Minibinder mutations against a cyanobacterial phycobilisome protein

A helical tryptophan, with its broad indole ring, was the most distinctive residue of the site on this target, a phycobilisome protein from Cyanophyceae. All structures and outcomes here were computed, and none was tested experimentally.

Target sequence: MLTQLTRLSIEADGRYAKTEELQFLKSYFQSWEQRVSAYEKIRAAEAQIINRVETKLRTLDPNLFLNAAGDFTEVWRRDIVQVLRYAAAALLFNEHDHLREGLLLWHNTIAKSYQFDQTCKTTFEVMPEVIEQYLTPQEALLLHPILELNLIILG

Starting design: MTEEEFLDWLQRQFRALARLYEELEEEEEELEEDDEDEEEAAERLMRILDEAAEEEASIARELRNFFSR

Predicted starting complex, target first:
């Protein structure tokens, strides 16, 4: 999606702008209002979302943030910020391939940072229900396929 | 702003974002290196994420302005 929009902009350079190219852009963003609204809500509630996910994880299993090397809560918080930022951007731009790349980076960081597979899986099971508390039902429908792909890839 | 000016502006923003995401991928790869100071690398990574978020927020605002007219 970002790649497609960039390609169209490059190809339009040096020639007259076509009505069809502008119509394509408008059609591409048919859900623009819901996507922009959802993006802004997720960004405004970022800290709250992270705190609520952490609280839910600790309630489910108080030991989820502990491994042989110690407490990895801060590593997890940094990684969840990245996941949340990528999900919001994927929602804003309707770009699922970009989100997939972010998921691979997050998975590698967790493996290198002494994360357990269970902590990662539980995070992705809990995070959608927390994020959706900040969205309208219509906005949540746009987010659902983005977050469901995370769980499928990592699970 | 005309539709052509908006498309041109949007293209420039996507190029800036693409560069920031490339830097992000490079920083993630450096975190995998043994000789890298993990705390400094994590701080650079978070700075890149913040810059990308500023560009995303700018795009969201201009989308609202352009399509709400």
């Amino acid at each position: 999606m970002l790649t497609q929009l960039t390609r169209l902009s490059i190809e339009a350079d040096g020639r007259y702008a076509k009505t069809e190219e502008l119509q394509f852009l408008k059609s591409y963003f048919q859900s623009w209002e819901q996507r922009v609204s959802a993006y802004e809500k997720i960004r405004a509630a970022e800290a709250q979302i992270i705190n609520r996910v952490e609280t839910k994880l600790r309630t489910l299993d108080p030991n989820l943030f502990l491994n042989a090397a110690g407490d990895f809560t801060e590593v997890w918080r940094r990684d969840i910020v990245q996941v949340l930022r990528y999900a919001a951007a994927a929602l804003l731009f309707n770009e699922h391939d970009h989100l997939r790349e972010g998921l691979l980076l997050w998975h590698n960081t967790i493996a290198k940072s002494y994360q357990f597979d269970q902590t990662c899986k539980t995070t992705f099971e809990v995070m959608p229900e927390v994020i959706e508390q900040y969205l309208t039902p219509q906005e949540a429908l746009l987010l659902h396929p983005i977050l469901e792909l995370n769980l499928i890839i990592l699970g | 702003m005309t539709e052509e000016e908006f498309l041109d502006w949007l293209q420039r923003q996507f190029r800036a974002l693409a560069r920031l995401y490339e830097e992000l991928e490079e920083e993630e790869e450096e975190l995998e290196e043994d000789d890298e100071d993990e705390e400094e690398a994590a701080e650079r990574l978070m700075r890149i994420l913040d810059e990308a978020a500023e560009e995303e927020a700018s795009i969201a605002r201009e989308l609202r302005n352009f399509f709400s007219r």

This 69-residue minibinder, which met the target with two helices, was the first working design. Each candidate was made from the working design of the moment and compared with it.

Candidate 1. Arg64 to Ala ranked far worse. In the binder's second helix, Arg64 had lain against the target's Trp32 and formed a salt bridge with its Glu40. The mutant had no reliable pose, probably because a methyl group offers neither the reach to cover the ring nor a positive charge.

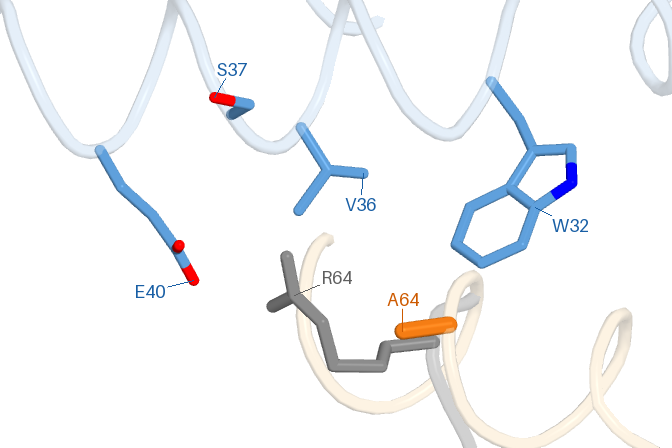
Arg64 to Ala beside target Trp32, Val36 and Glu40, with the old side chain gray, the new one orange and target residues blue. Each close-up shows one of several predicted models, with close polar atoms joined by dashes; the text counts only contacts that most of the models share.

Candidate 2. Phe67 to Arg was predicted to impair binding severely. Near the end of the second helix, Phe67 had rested on target Lys26 and Trp32. With arginine the binder could not be placed with confidence, suggesting that a flexible cation was a poor substitute for a ring beside that lysine.

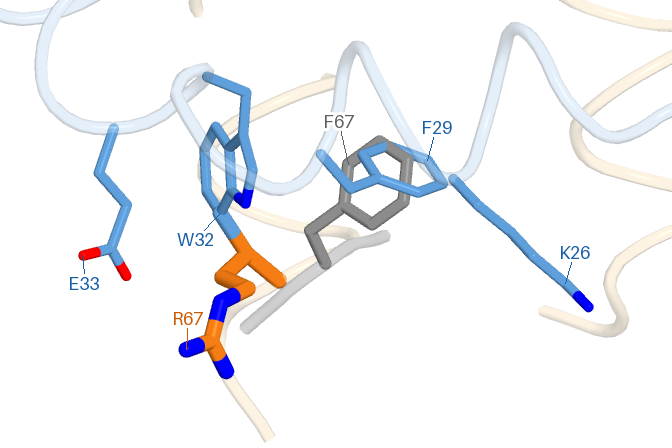
Phe67 to Arg near target Lys26, Phe29 and Trp32.

Candidate 3. With Tyr21 to Pro and Glu32 to Asp, computed binding went down. In the first helix, Tyr21 had touched target Leu2, Tyr86 and His98, while Glu32 had only grazed target Asn108 and Lys112. Neither replacement held a steady contact, and the binder shifted, losing the salt bridge from Glu3 to target Lys26. Proline's disruption of helices made it the likelier cause, though it was not tested alone.

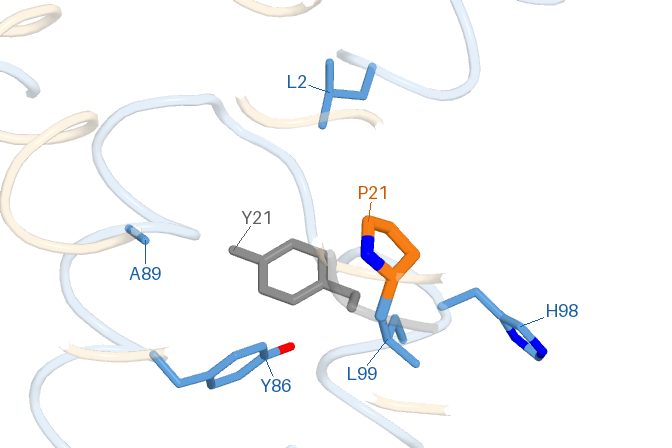
Tyr21 to Pro among target Leu2, Tyr86 and His98.

Candidate 4. Phe67 to Lys lowered predicted affinity sharply. No dependable pose emerged to replace the ring's contacts with target Lys26 and Trp32. Together with the arginine result, this argued against trading the aromatic group for a positive charge.

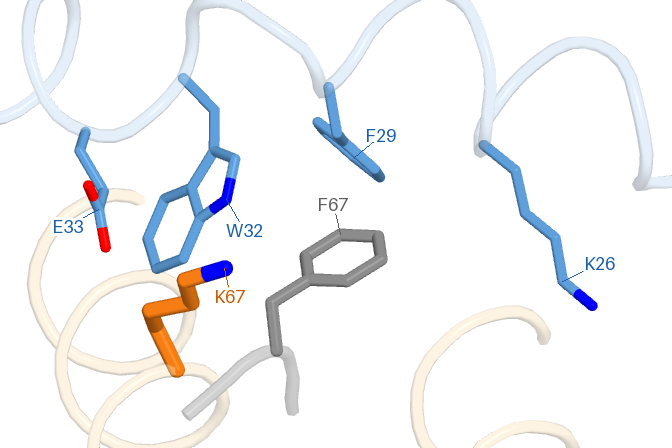
Phe67 to Lys near target Lys26, Phe29 and Trp32.

Candidate 5. Leu63 to His was computed to be highly unfavorable. From the second helix, Leu63 had packed against target Phe29 and Val36, and the mutant's placement was uncertain. A polar imidazole presumably fitted badly where neither neighbor's side chain could hydrogen-bond with it.

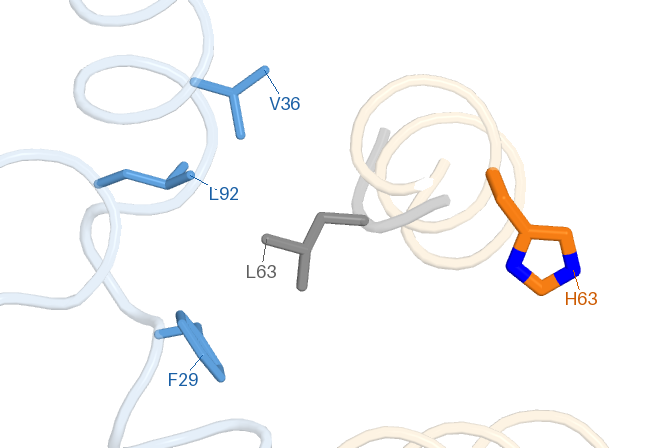
Leu63 to His, overlaid on the earlier pose, with target Phe29, Val36 and Leu92.

Candidate 6. Met46 to Gln ranked much worse. Early in the second helix, Met46 had leaned on target Arg78 and Val81, whereas the glutamine variant found no convincing pose. The side chains are similar in length, so the likely loss was methionine's nonpolar character.

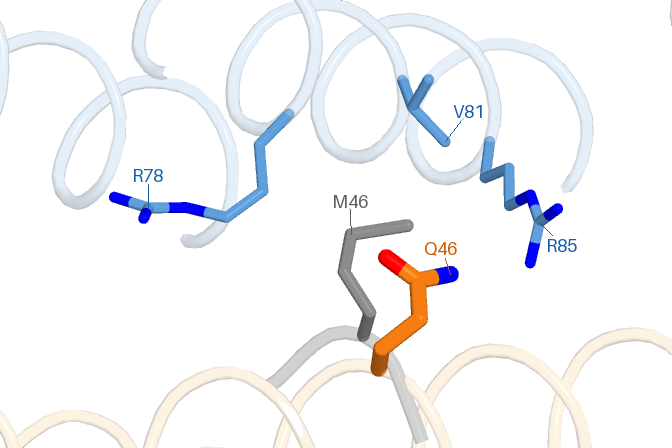
Met46 to Gln beside target Arg78, Val81 and Arg85.

Candidate 7. After Ala60 to Met, computed binding dropped steeply. The alanine, in the second helix, had sat against target Leu92. Methionine is also nonpolar, yet it gave no trustworthy pose, which pointed to a shortage of room.

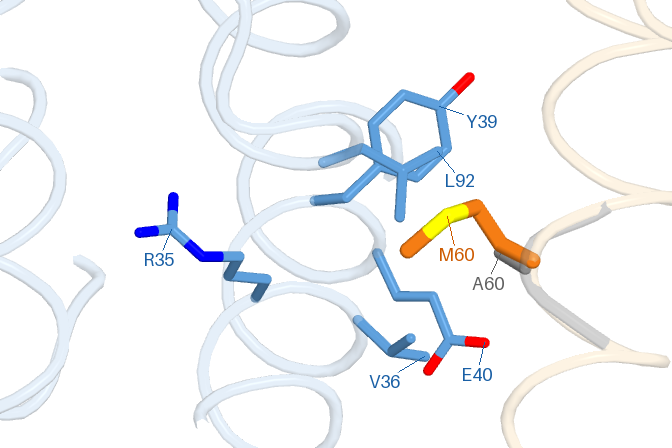
Ala60 to Met, superposed on the earlier pose, with target Val36, Tyr39 and Leu92.

Candidate 8. Glu56 to Tyr was predicted to weaken binding greatly. Midway along the second helix, Glu56 had both packed against target Tyr39 and hydrogen-bonded to it. The mutant did not settle into a clear pose, perhaps because a rigid ring could not put its oxygen where the carboxylate had been.

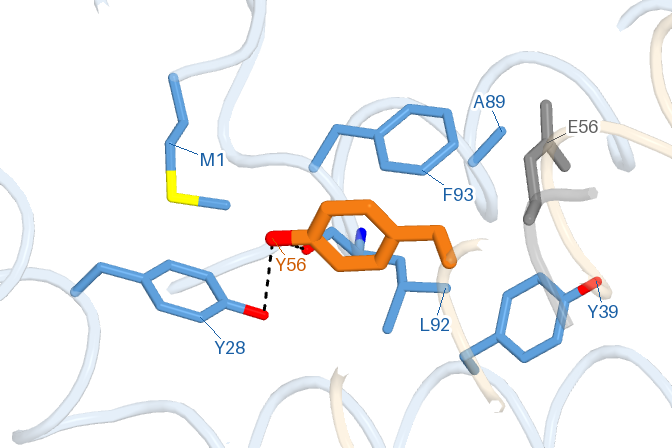
Glu56 to Tyr near target Tyr39, Leu92 and Phe93.

Candidate 9. Gln11 to Ile ranked worse. Both residues touched target Ser9 from the first helix, and the mutant even added contacts elsewhere, including a hydrogen bond from binder Arg15 to that serine. The contacts did not explain the decline.

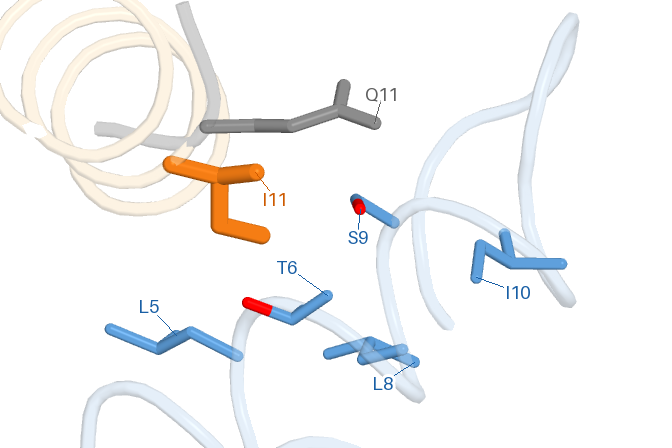
Gln11 to Ile beside target Leu5, Thr6 and Ser9.

Candidate 10. For Leu24 to Tyr with Ala60 to Glu, predicted affinity was far lower. Leu24, in the first helix, had met target Tyr86, and Ala60 had met target Leu92, but the double mutant could not be positioned reliably. Both replacements added bulk, and either might have crowded the interface.

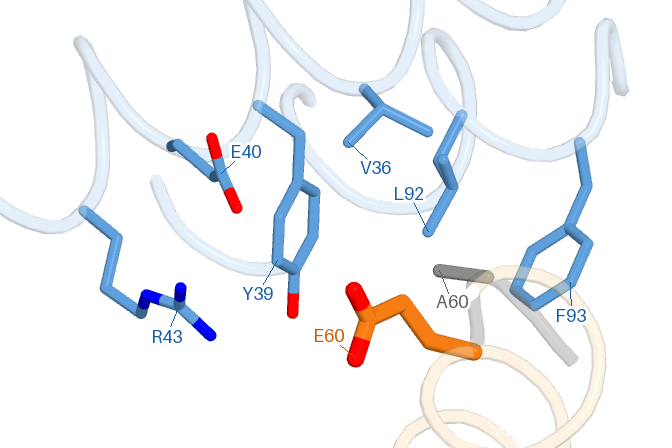
Ala60 to Glu among target Tyr39, Glu40 and Leu92.

Candidate 11. Glu25 to His with Glu28 to Met was computed to be unfavorable. Both lay in the first helix. His25 removed a negative charge from beside target Glu101 and touched target Leu105, while Met28 kept the glutamate's contact with Leu105 and also reached target Gln82 and Trp106. These apparent gains left the outcome unexplained, although binder Glu3 did lose its salt bridge to target Lys26.

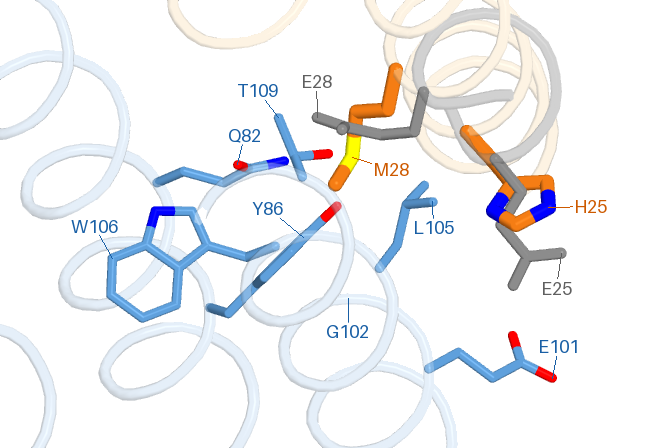
Glu28 to Met and Glu25 to His with target Gln82, Glu101, Leu105 and Trp106.

Candidate 12. Leu7 to Asn sent computed binding far down. Near the start of the first helix, Leu7 had nestled against target Leu22 and Leu25. Asparagine yielded no credible pose, plausibly because a short amide neither covers leucines well nor favors a helix.

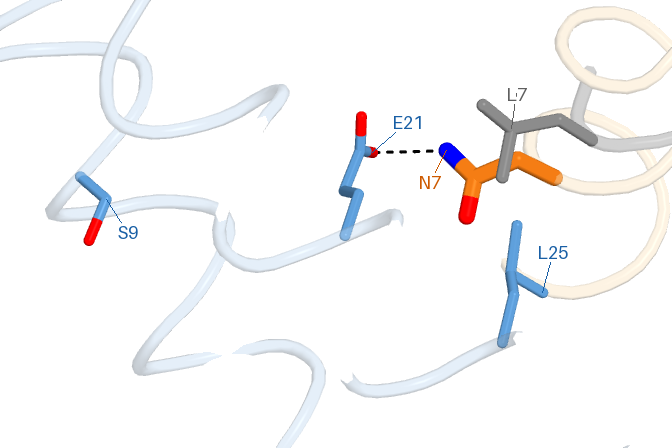
Leu7 to Asn near target Ser9, Glu21 and Leu25.

Candidate 13. Glu4 to Gln with Ala60 to Glu ranked far worse. Glu4, at the beginning of the first helix, had touched target Ala17, and Ala60 had touched target Leu92; the variant's pose was uncertain. The mutations were not separated, but every enlargement of position 60 had now accompanied a large setback, consistent with a tight space.

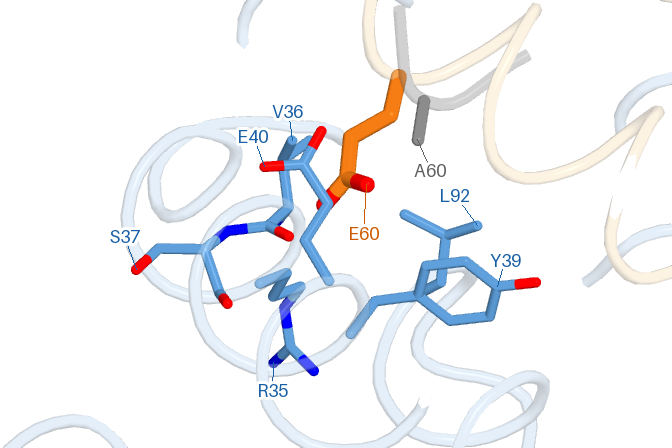
Ala60 to Glu, laid onto the earlier pose, with target Val36, Tyr39, Glu40 and Leu92.

Candidate 14. Leu17 to Ile was predicted to improve binding. This first-helix position contacted target Phe93 before and after. Elsewhere, binder Leu10 gained target Phe29, binder Leu31 gained target Trp106, and binder Tyr21 exchanged target His98 for Leu99, while Met46 and Ala60 in the second helix lost touch with target Arg78 and Leu92, respectively. Branching closer to the backbone may have reseated the helices while keeping the position nonpolar. This became the working design.

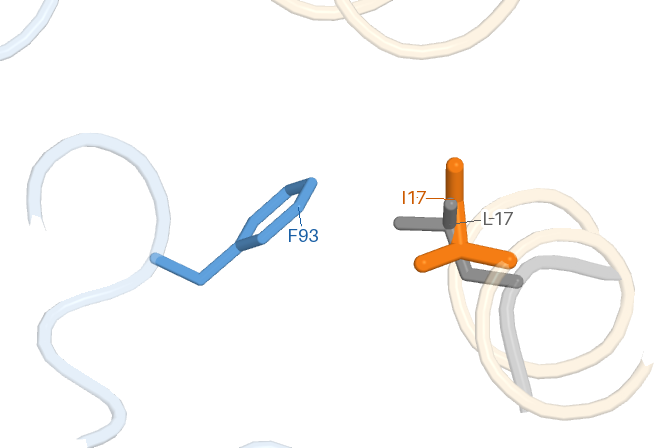
Leu17 to Ile against target Phe93.

Candidate 15. With Phe14 to Asn and Leu63 to Ile, predicted affinity was higher. In the first helix, Phe14 had packed on target Leu5 and Phe93. Asn14 touched target Leu2 and Leu5 and hydrogen-bonded to the Leu2 backbone and to Thr6, polar partners that a phenyl ring could not satisfy. Ile63 kept target Val36 and traded Phe29 for Trp32, staying nonpolar where histidine had not. Binder Gln11 also gained a hydrogen bond to the backbone of target Leu5, although binder Leu7 and Ile17 left target Leu25 and Phe93, respectively. Neither mutation could be credited alone, and both joined Ile17 in the working design.

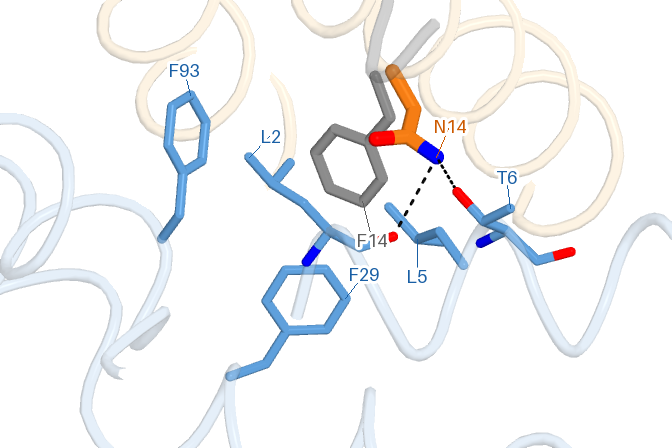
Phe14 to Asn among target Leu2, Leu5, Thr6 and Phe93.

Candidate 16. Ala53 to Tyr ranked much worse. The backbone of Ala53, in the second helix, had hydrogen-bonded to target Tyr39 and Arg43. Tyrosine bonded to Arg43 and lay against it and target Arg85, but the Tyr39 bond was gone. Despite some gains nearby, binder Glu28 and Glu32 lost hydrogen bonds to target Tyr86 and Lys112, respectively, and binder Asn14 left target Leu5. The larger side chain may have nudged the whole binder out of position.

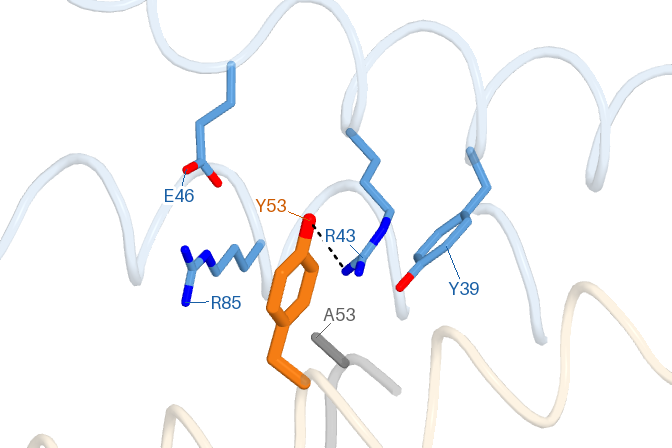
Ala53 to Tyr with target Tyr39, Arg43 and Arg85.

The best design overall was candidate 15, carrying Phe14 to Asn, Leu17 to Ile and Leu63 to Ile. It ranked far better than the start, and its interface was predicted with confidence.

Final design: MTEEEFLDWLQRQNRAIARLYEELEEEEEELEEDDEDEEEAAERLMRILDEAAEEEASIAREIRNFFSR

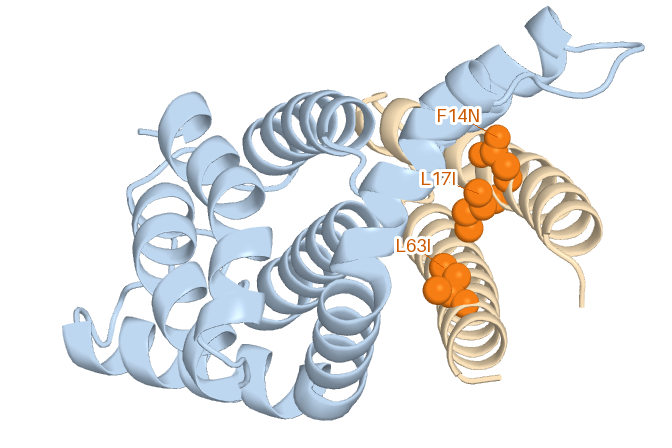
The final complex, with the target pale blue, the binder pale orange and side chains that differ from the start as orange spheres.

Against this target, the predictions favored covering the patch of Phe29, Trp32 and Val36 with the binder's second helix: an aliphatic residue at 63, phenylalanine at 67, and arginine at 64, which also paired with target Glu40. They favored small alanines at binder positions 53 and 60, glutamate at 56 for target Tyr39, and methionine at 46 for target Val81. Binder Asp50 and Glu54 formed salt bridges with target Arg85 and Arg43, but were never varied.

On the first helix, the predictions favored isoleucine at 17 and glutamine at 11, along with asparagine at 14 when paired with Ile63; those amides hydrogen-bonded near the target's N terminus. Leucine was preferred to asparagine at binder position 7, although its original contacts did not persist. On the binder, the predictions argued against bulk at 53, 56 or 60, positive charge at 67, polar replacements at 46 or 63, and probably proline at 21. Added contacts alone did not reliably raise predicted affinity.